The target is a bacterial DUF3883 domain-containing protein.

Target sequence: MSEWSTRSLSIEARNQSLGEAGEQFVLNFERARPIHAGRDALAEHIEQVSATVGPSAGFDIRSFEASGADRVIEVKTNKYGKNTPFFVSPNELRFSRDNAAHYFLYQIFRFRSGPRVFALQGHLAESCVLAPSAFVARPF

Starting nanobody, numbered sequentially rather than by an antibody scheme: EVKLVESGGGLVQPGGSLRLSCAASGSVSSLLSVGWYRQTPGKQRDLVADIQKTGTISYGDSVKGRFTISRDNTKNTVYLQMNSLKPEDTAVYYCYGETRSLSEYWGQGTQVTVSS

This is the structural model for those sequences.
Amino acid sequence: MSEWSTRSLSIEARNQSLGEAGEQFVLNFERARPIHAGRDALAEHIEQVSATVGPSAGFDIRSFEASGADRVIEVKTNKYGKNTPFFVSPNELRFSRDNAAHYFLYQIFRFRSGPRVFALQGHLAESCVLAPSAFVARPF
Amino acid sequence: EVKLVESGGGLVQPGGSLRLSCAASGSVSSLLSVGWYRQTPGKQRDLVADIQKTGTISYGDSVKGRFTISRDNTKNTVYLQMNSLKPEDTAVYYCYGETRSLSEYWGQGTQVTVSS
């Protein structure tokens, strides 16, 4: 590997947050999926929506099923095992309910030592144990 | 690791019917999706039918209305009922599945030939 290529990789790794790196991993993974081989139009439209639209989009990556239907992906990244809890906002939870037919959550775990994926499909309340972690309070 | 084994292919006359089966080595209900593709020589594999864990079903345009995909979780098997078969349906039919680790697994394929 050339010195320039090594420098570029090192700079990029230093500047990325764990979440951004996880999203980049998923973006590359989806573009390279074998089921999309020879379907350049689908691969070309795979988009990191969190970067182009921002957090208001409700998910991170737009990908596709073989049929051409949307696969909308939320990415959660950690350095630990598959069973590591992750945080879900009320907006993310509602989005998974309202878009259950197309919604996926990809948990990328052991990110630094050999990233692996565990995927959940559909409304998150149907596949997760949810525990409240914060409340908004108003006086009477 | 998932193993998928197809059966039920064969020779049938135009207008006839066949039922393909795909037996999975693991729980078919734990797969994110499972379904069927077909391939003719020299062409890429085309989607025939797909059923997702959520129950969502998709069909390829050329088979919609004639083919029905179903799943029997107690037998750990996915079925493709093919009705009103045409010579254009002649192909090798592959079962496939996508796991929660996003791995894609394929069966060895079963030949369907529609010929008078």

All structures and binding outcomes here are computed predictions, not measurements.

## Mutant 1

Problem: What verdict would you give the nanobody swaps p.Leu102Phe + p.Glu104Tyr for binding the target?

Solution: Favourable; predicted binding goes up. In the binder's CDR3, Phe102 keeps leucine's contacts with target Phe29, Tyr106, Val117 and Ala119 and adds Phe118, plausibly filling this hydrophobic patch better. Binder Tyr104 rests against target Pro34 and Ile35, giving up glutamate's salt bridge to Arg33 and hydrogen bond to the Ile35 backbone. This mutant cannot divide the credit between the swaps, and both enter the parent sequence, the running best.

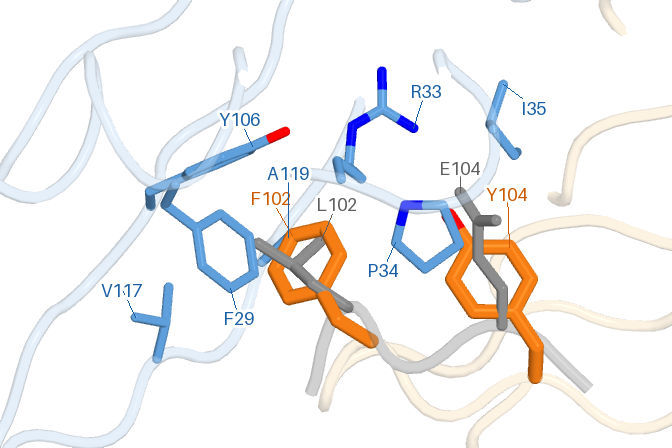
Close-up of p.Leu102Phe + p.Glu104Tyr, with old side chains gray, new ones orange, and target residues including Phe29, Pro34, Ile35 and Tyr106 blue. Here and below, any dashes link polar atoms that lie close in one sampled model; the text follows the consensus of the predictions, so the two can differ.

## Mutant 2

Problem: What happens to binding in the p.Glu98Ser + p.Arg100Val mutant?

Solution: It likely goes down sharply, and the parent sequence stands. In the parent's CDR3, Glu98 only grazes target Arg33, Ile35 and Arg71, while Arg100 makes a main-chain hydrogen bond with target Ala119. The mutant cannot be placed reliably on the target. Removing an acid near the target's arginines may hurt, but the valine could equally be responsible.

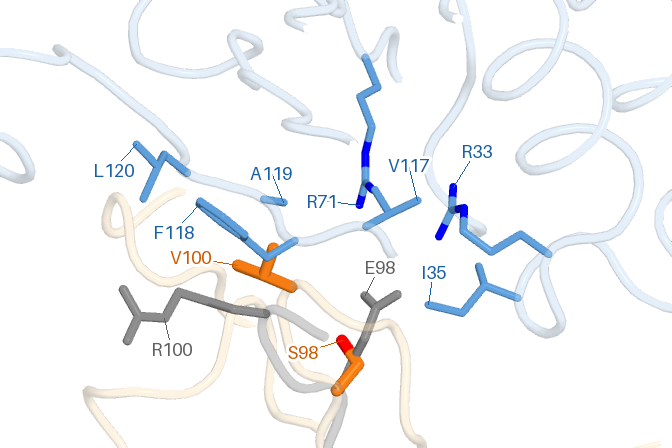
The p.Glu98Ser + p.Arg100Val mutant laid onto the parent's pose, near target Arg33, Arg71 and Ala119.

## Mutant 3

Problem: Assume p.Gln52Ser + p.Phe102Leu were introduced. Is binding to the target predicted to drop?

Solution: Yes, it is predicted to drop, so neither swap is kept. Binder Gln52, in CDR2, hydrogen-bonds to target Glu65 and Gln121, whereas the shorter serine merely brushes Gln121. Binder Leu102 loses the ring's contacts with target Phe118 and Ala119. Binder Glu98 gains a salt bridge to target Arg71 but also nears the like-charged Glu65. Either shortened side chain could account for the decline.

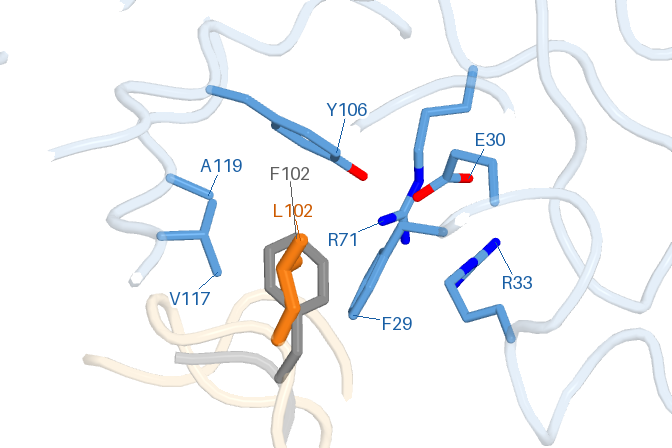
Close-up of p.Phe102Leu among target Phe29, Tyr106, Val117 and Ala119.

## Mutant 4

Problem: Is p.Thr54Gly + p.Arg100Lys a predicted upgrade?

Solution: No, a large predicted downgrade, and the parent sequence stays. In CDR2, Gly54 replaces threonine's packing against target Gln121 with a backbone hydrogen bond. Binder Lys100 keeps arginine's main-chain bond to target Ala119. Glycine removes a side chain and may loosen the loop, but these modest contact changes do not explain so large a fall.

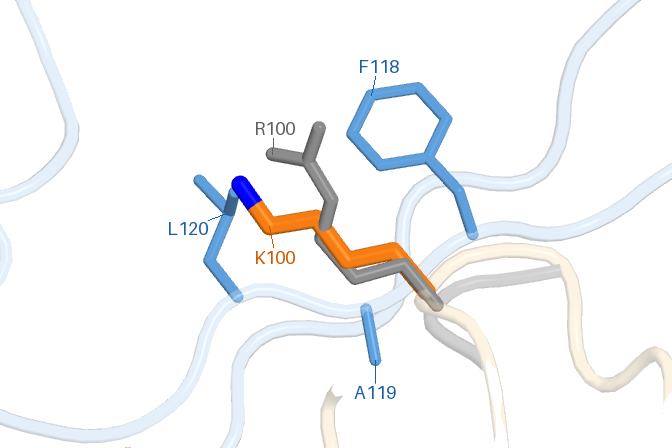
Close-up of p.Arg100Lys beside target Phe118, Ala119 and Leu120.

## Mutant 5

Problem: What verdict would you give p.Thr56Trp for binding the target?

Solution: Unfavourable; predicted binding goes down, and the swap is dropped. Binder Thr56, in CDR2, has only a glancing contact with target Ala101, while tryptophan lies against both Ala101 and His102. However, binder Asp50 now sits close to target Glu65. The bulky ring may shift the fit and bring these acids together, offsetting the added packing.

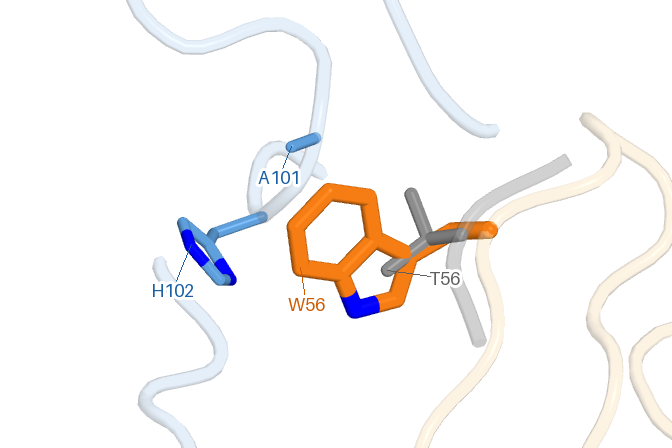
Close-up of p.Thr56Trp with target Ala101 and His102.

## Mutant 6

Problem: What happens to binding in the p.Phe102Glu + p.Tyr104Lys mutant?

Solution: It likely falls steeply, so the parent sequence is retained. The swaps remove the binder's rings from the hydrophobic patch around target Phe29 and from target Pro34 and Ile35, and no dependable binding mode emerges. Charged groups are costly to bury against nonpolar surfaces, and the lysine may also be repelled by target Arg33.

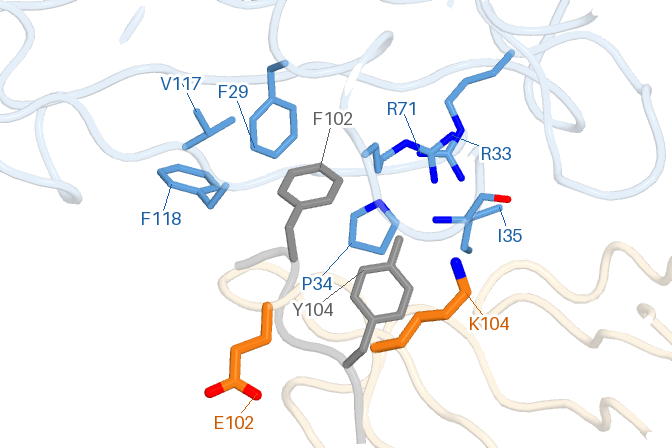
The p.Phe102Glu + p.Tyr104Lys mutant laid onto the parent's pose, near target Phe29, Arg33, Pro34 and Ile35.

## Mutant 7

Problem: Assume p.Arg100Gln were introduced. Is binding to the target predicted to drop?

Solution: No, it is predicted to rise, and Gln100 joins the parent sequence. Glutamine preserves the main-chain bond to target Ala119 and adds a side-chain hydrogen bond to that residue's backbone. It also packs against target Phe118, a contact that binder Phe102 gives up. A neutral amide seems well suited to the exposed backbone of this strand, where arginine's side chain made no such bond.

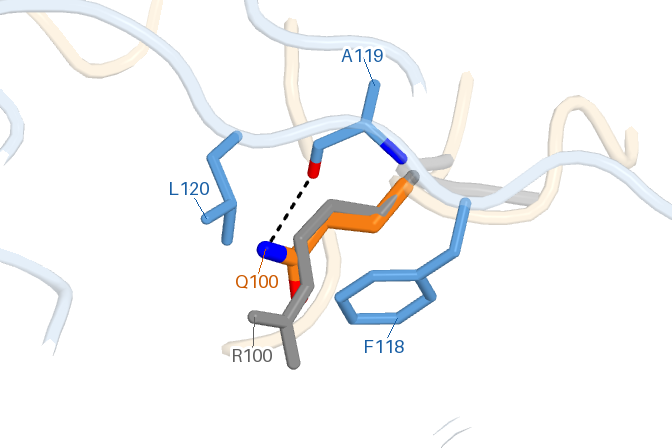
Close-up of p.Arg100Gln along target Phe118, Ala119 and Leu120.

## Mutant 8

Problem: Is p.Ser58Asn a predicted upgrade?

Solution: Yes, a predicted upgrade, and it is carried forward. In CDR2, Asn58 retains serine's hydrogen bond to target Ser67 and adds packing against Glu65 and Ser67. Binder Thr54 also gains a hydrogen bond to target Gln121. The slightly longer side chain probably covers more of this polar surface while still supplying the bond.

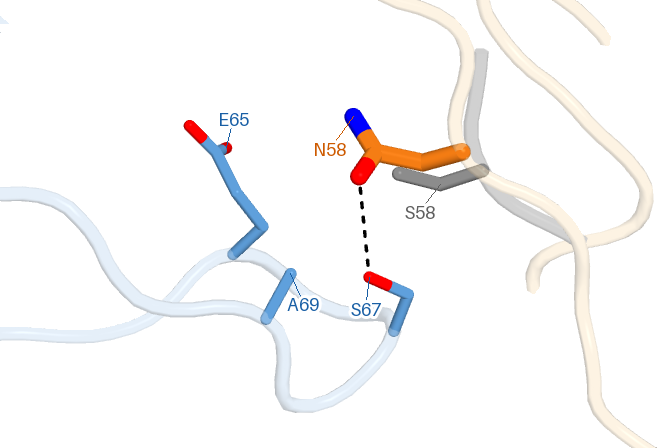
Close-up of p.Ser58Asn near target Glu65, Ser67 and Ala69.

## Mutant 9

Problem: What verdict would you give p.Gln52Ala + p.Phe102Leu for binding the target?

Solution: Unfavourable; predicted binding goes down, leaving the parent sequence unchanged. Binder Ala52 cannot make glutamine's hydrogen bonds to target Glu65 and Gln121. Binder Leu102 stays on the hydrophobic patch but misses target Arg33, which the parent's ring now reaches. Binder Thr54 and Asn58 lose contacts too, suggesting a looser CDR2, though neither swap can be blamed alone.

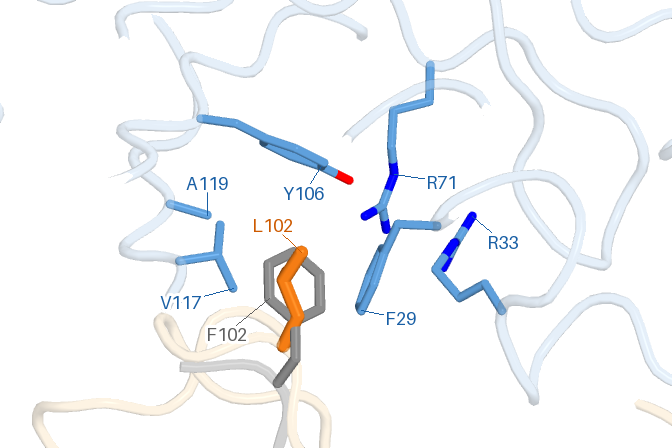
Close-up of p.Phe102Leu with target Phe29, Arg33, Tyr106 and Val117.

## Mutant 10

Problem: What happens to binding in the p.Asn58His + p.Phe102Tyr mutant?

Solution: It likely goes down by a wide margin, and both swaps are discarded. Binder His58 still packs against target Glu65 and Ser67 but lacks the hydrogen bond to Ser67. Binder Tyr102 gains a hydrogen bond to target Glu30 and loses contact with Ala119. The hydroxyl may pull the ring out of position, or the missing Ser67 bond may matter more.

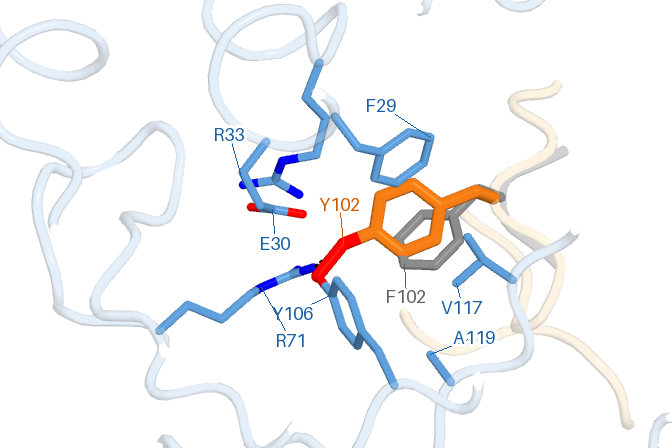
Close-up of p.Phe102Tyr with target Phe29, Glu30, Tyr106 and Ala119.

## Mutant 11

Problem: Assume p.Gln52Asn + p.Phe102Trp were introduced. Is binding to the target predicted to drop?

Solution: Yes, it is predicted to drop heavily, so the parent sequence holds. The mutant has no trustworthy pose from which to read contacts. Binder Asn52 may be too short to bridge target Glu65 and Gln121 as glutamine does, and binder Trp102 may be too large for phenylalanine's place by target Phe29 and Tyr106.

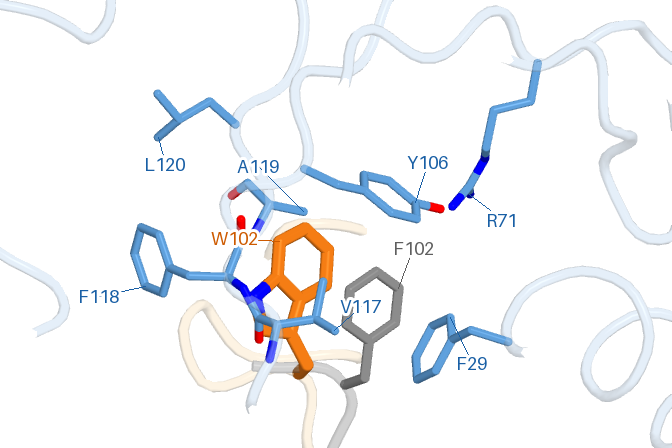
The p.Phe102Trp swap laid onto the parent's pose, among target Phe29, Tyr106, Val117 and Ala119.

## Mutant 12

Problem: Is p.Thr54Ile + p.Tyr59Leu a predicted upgrade?

Solution: Yes, an upgrade in the model, and both CDR2 swaps enter the parent sequence. Binder Ile54 keeps threonine's packing on target Gln121, hydrogen-bonds to it through the backbone instead of the side chain, and reaches target Ala100. Binder Lys53 gains a backbone bond to Gln121 and binder Thr56 settles against target Ala101, though binder Asn58 loses its packing on target Ser67. Binder Leu59, like tyrosine, hardly meets Ser67. The contacts point toward position 54 without isolating it.

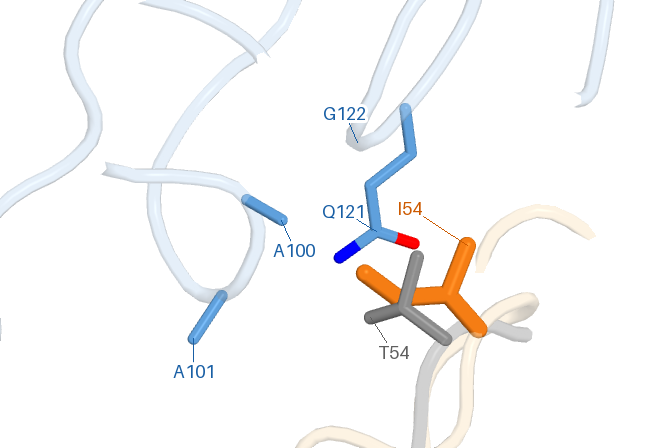
Close-up of p.Thr54Ile beside target Ala100, Ala101 and Gln121.

## Mutant 13

Problem: What verdict would you give p.Ser101Asn for binding the target?

Solution: Neutral; predicted binding is about flat, and the parent sequence keeps serine. Binder Ser101, in CDR3, only skims target Val117 and Phe118, while asparagine packs against Phe118. A small polar group touching an aromatic ring apparently adds little here.

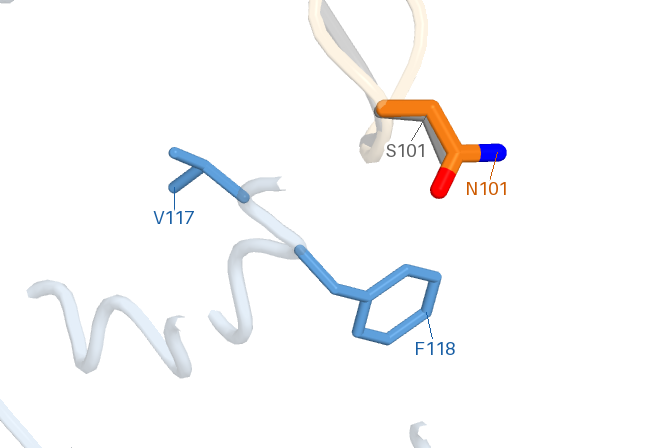
Close-up of p.Ser101Asn next to target Val117 and Phe118.

## Mutant 14

Problem: What happens to binding in the p.Ile54Ser mutant?

Solution: It likely goes down, so isoleucine stays. Binder Ser54 keeps the backbone bond and packing with target Gln121 and even adds a hydrogen bond to it. However, it no longer reaches target Ala100, and binder Thr56 loses its packing on target Ala101. This lone swap suggests that nonpolar bulk against that loop is worth more than an extra polar bond, consistent with the mutants carrying threonine or glycine here.

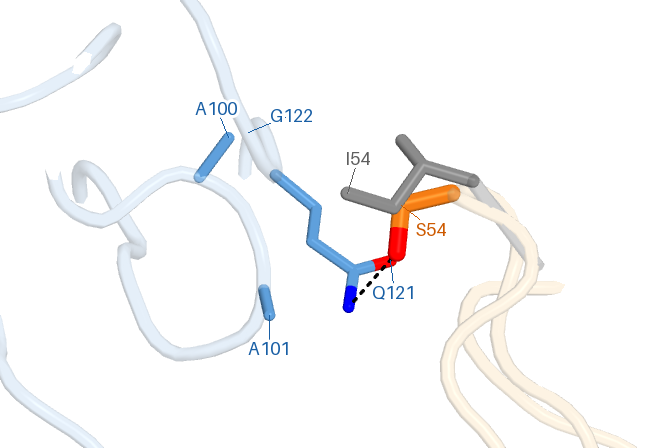
Close-up of p.Ile54Ser beside target Ala100, Ala101 and Gln121.

## Mutant 15

Problem: Assume p.Phe102Leu were introduced. Is binding to the target predicted to drop?

Solution: Yes, it is predicted to drop, and phenylalanine remains. Binder Leu102 still touches target Phe29, Tyr106, Val117 and Ala119, but not Arg33. Farther away, binder Leu32 leaves target Ala119, and binder Lys53 and Ile54 lose their backbone bonds to target Gln121. A new salt bridge from binder Glu98 to target Arg71 does not compensate. The ring probably helps seat the whole nanobody. Because this swap hurts alone, mutants 3 and 9 cannot establish how much Gln52 contributes.

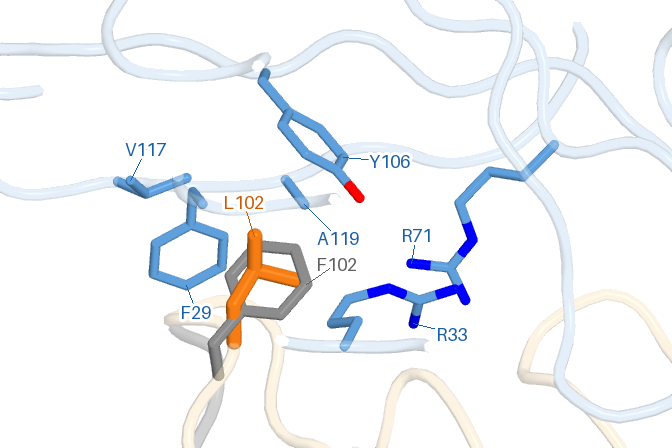
Close-up of p.Phe102Leu among target Phe29, Arg33, Tyr106, Val117 and Ala119.

## What the predictions favour

The best design is mutant 12, carrying p.Thr54Ile + p.Ser58Asn + p.Tyr59Leu + p.Arg100Gln + p.Leu102Phe + p.Glu104Tyr. It is predicted to bind far better than the starting nanobody, with a confidently modelled interface.

Final sequence: EVKLVESGGGLVQPGGSLRLSCAASGSVSSLLSVGWYRQTPGKQRDLVADIQKIGTINLGDSVKGRFTISRDNTKNTVYLQMNSLKPEDTAVYYCYGETQSFSYYWGQGTQVTVSS

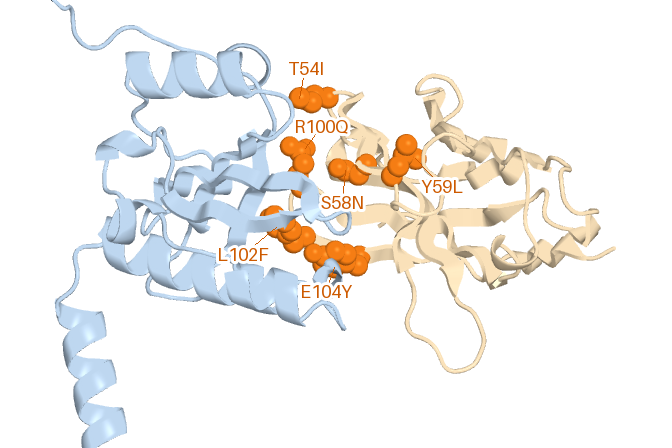
The final complex, with the target pale blue, the binder pale orange and side chains that differ from the start shown as orange spheres.

In CDR3, the predictions favour phenylalanine at binder position 102, against target Phe29, Arg33, Tyr106, Val117 and Ala119. Leucine does less well, and mutants with glutamate, tyrosine or tryptophan there fare much worse, although each carries a second swap. Binder position 100 suits a neutral amide, glutamine, that bonds to the target's Ala119 backbone and packs on Phe118. Binder Glu98 pairs with target Arg33 and binder Tyr104 rests on target Pro34, but neither is tested alone.

In CDR2, the predictions favour nonpolar isoleucine at position 54, against target Ala100 and Gln121, and asparagine at position 58, hydrogen-bonded to target Ser67. Binder Gln52 bridges target Glu65 and Gln121 and is sensible to keep, though its own contribution is unresolved.

The models argue against charges on the hydrophobic patch, a very small side chain at binder position 54, tryptophan at position 56, and changes that bring binder acids close to target Glu65. An added contact alone does not ensure better predicted binding, especially when it costs contacts elsewhere.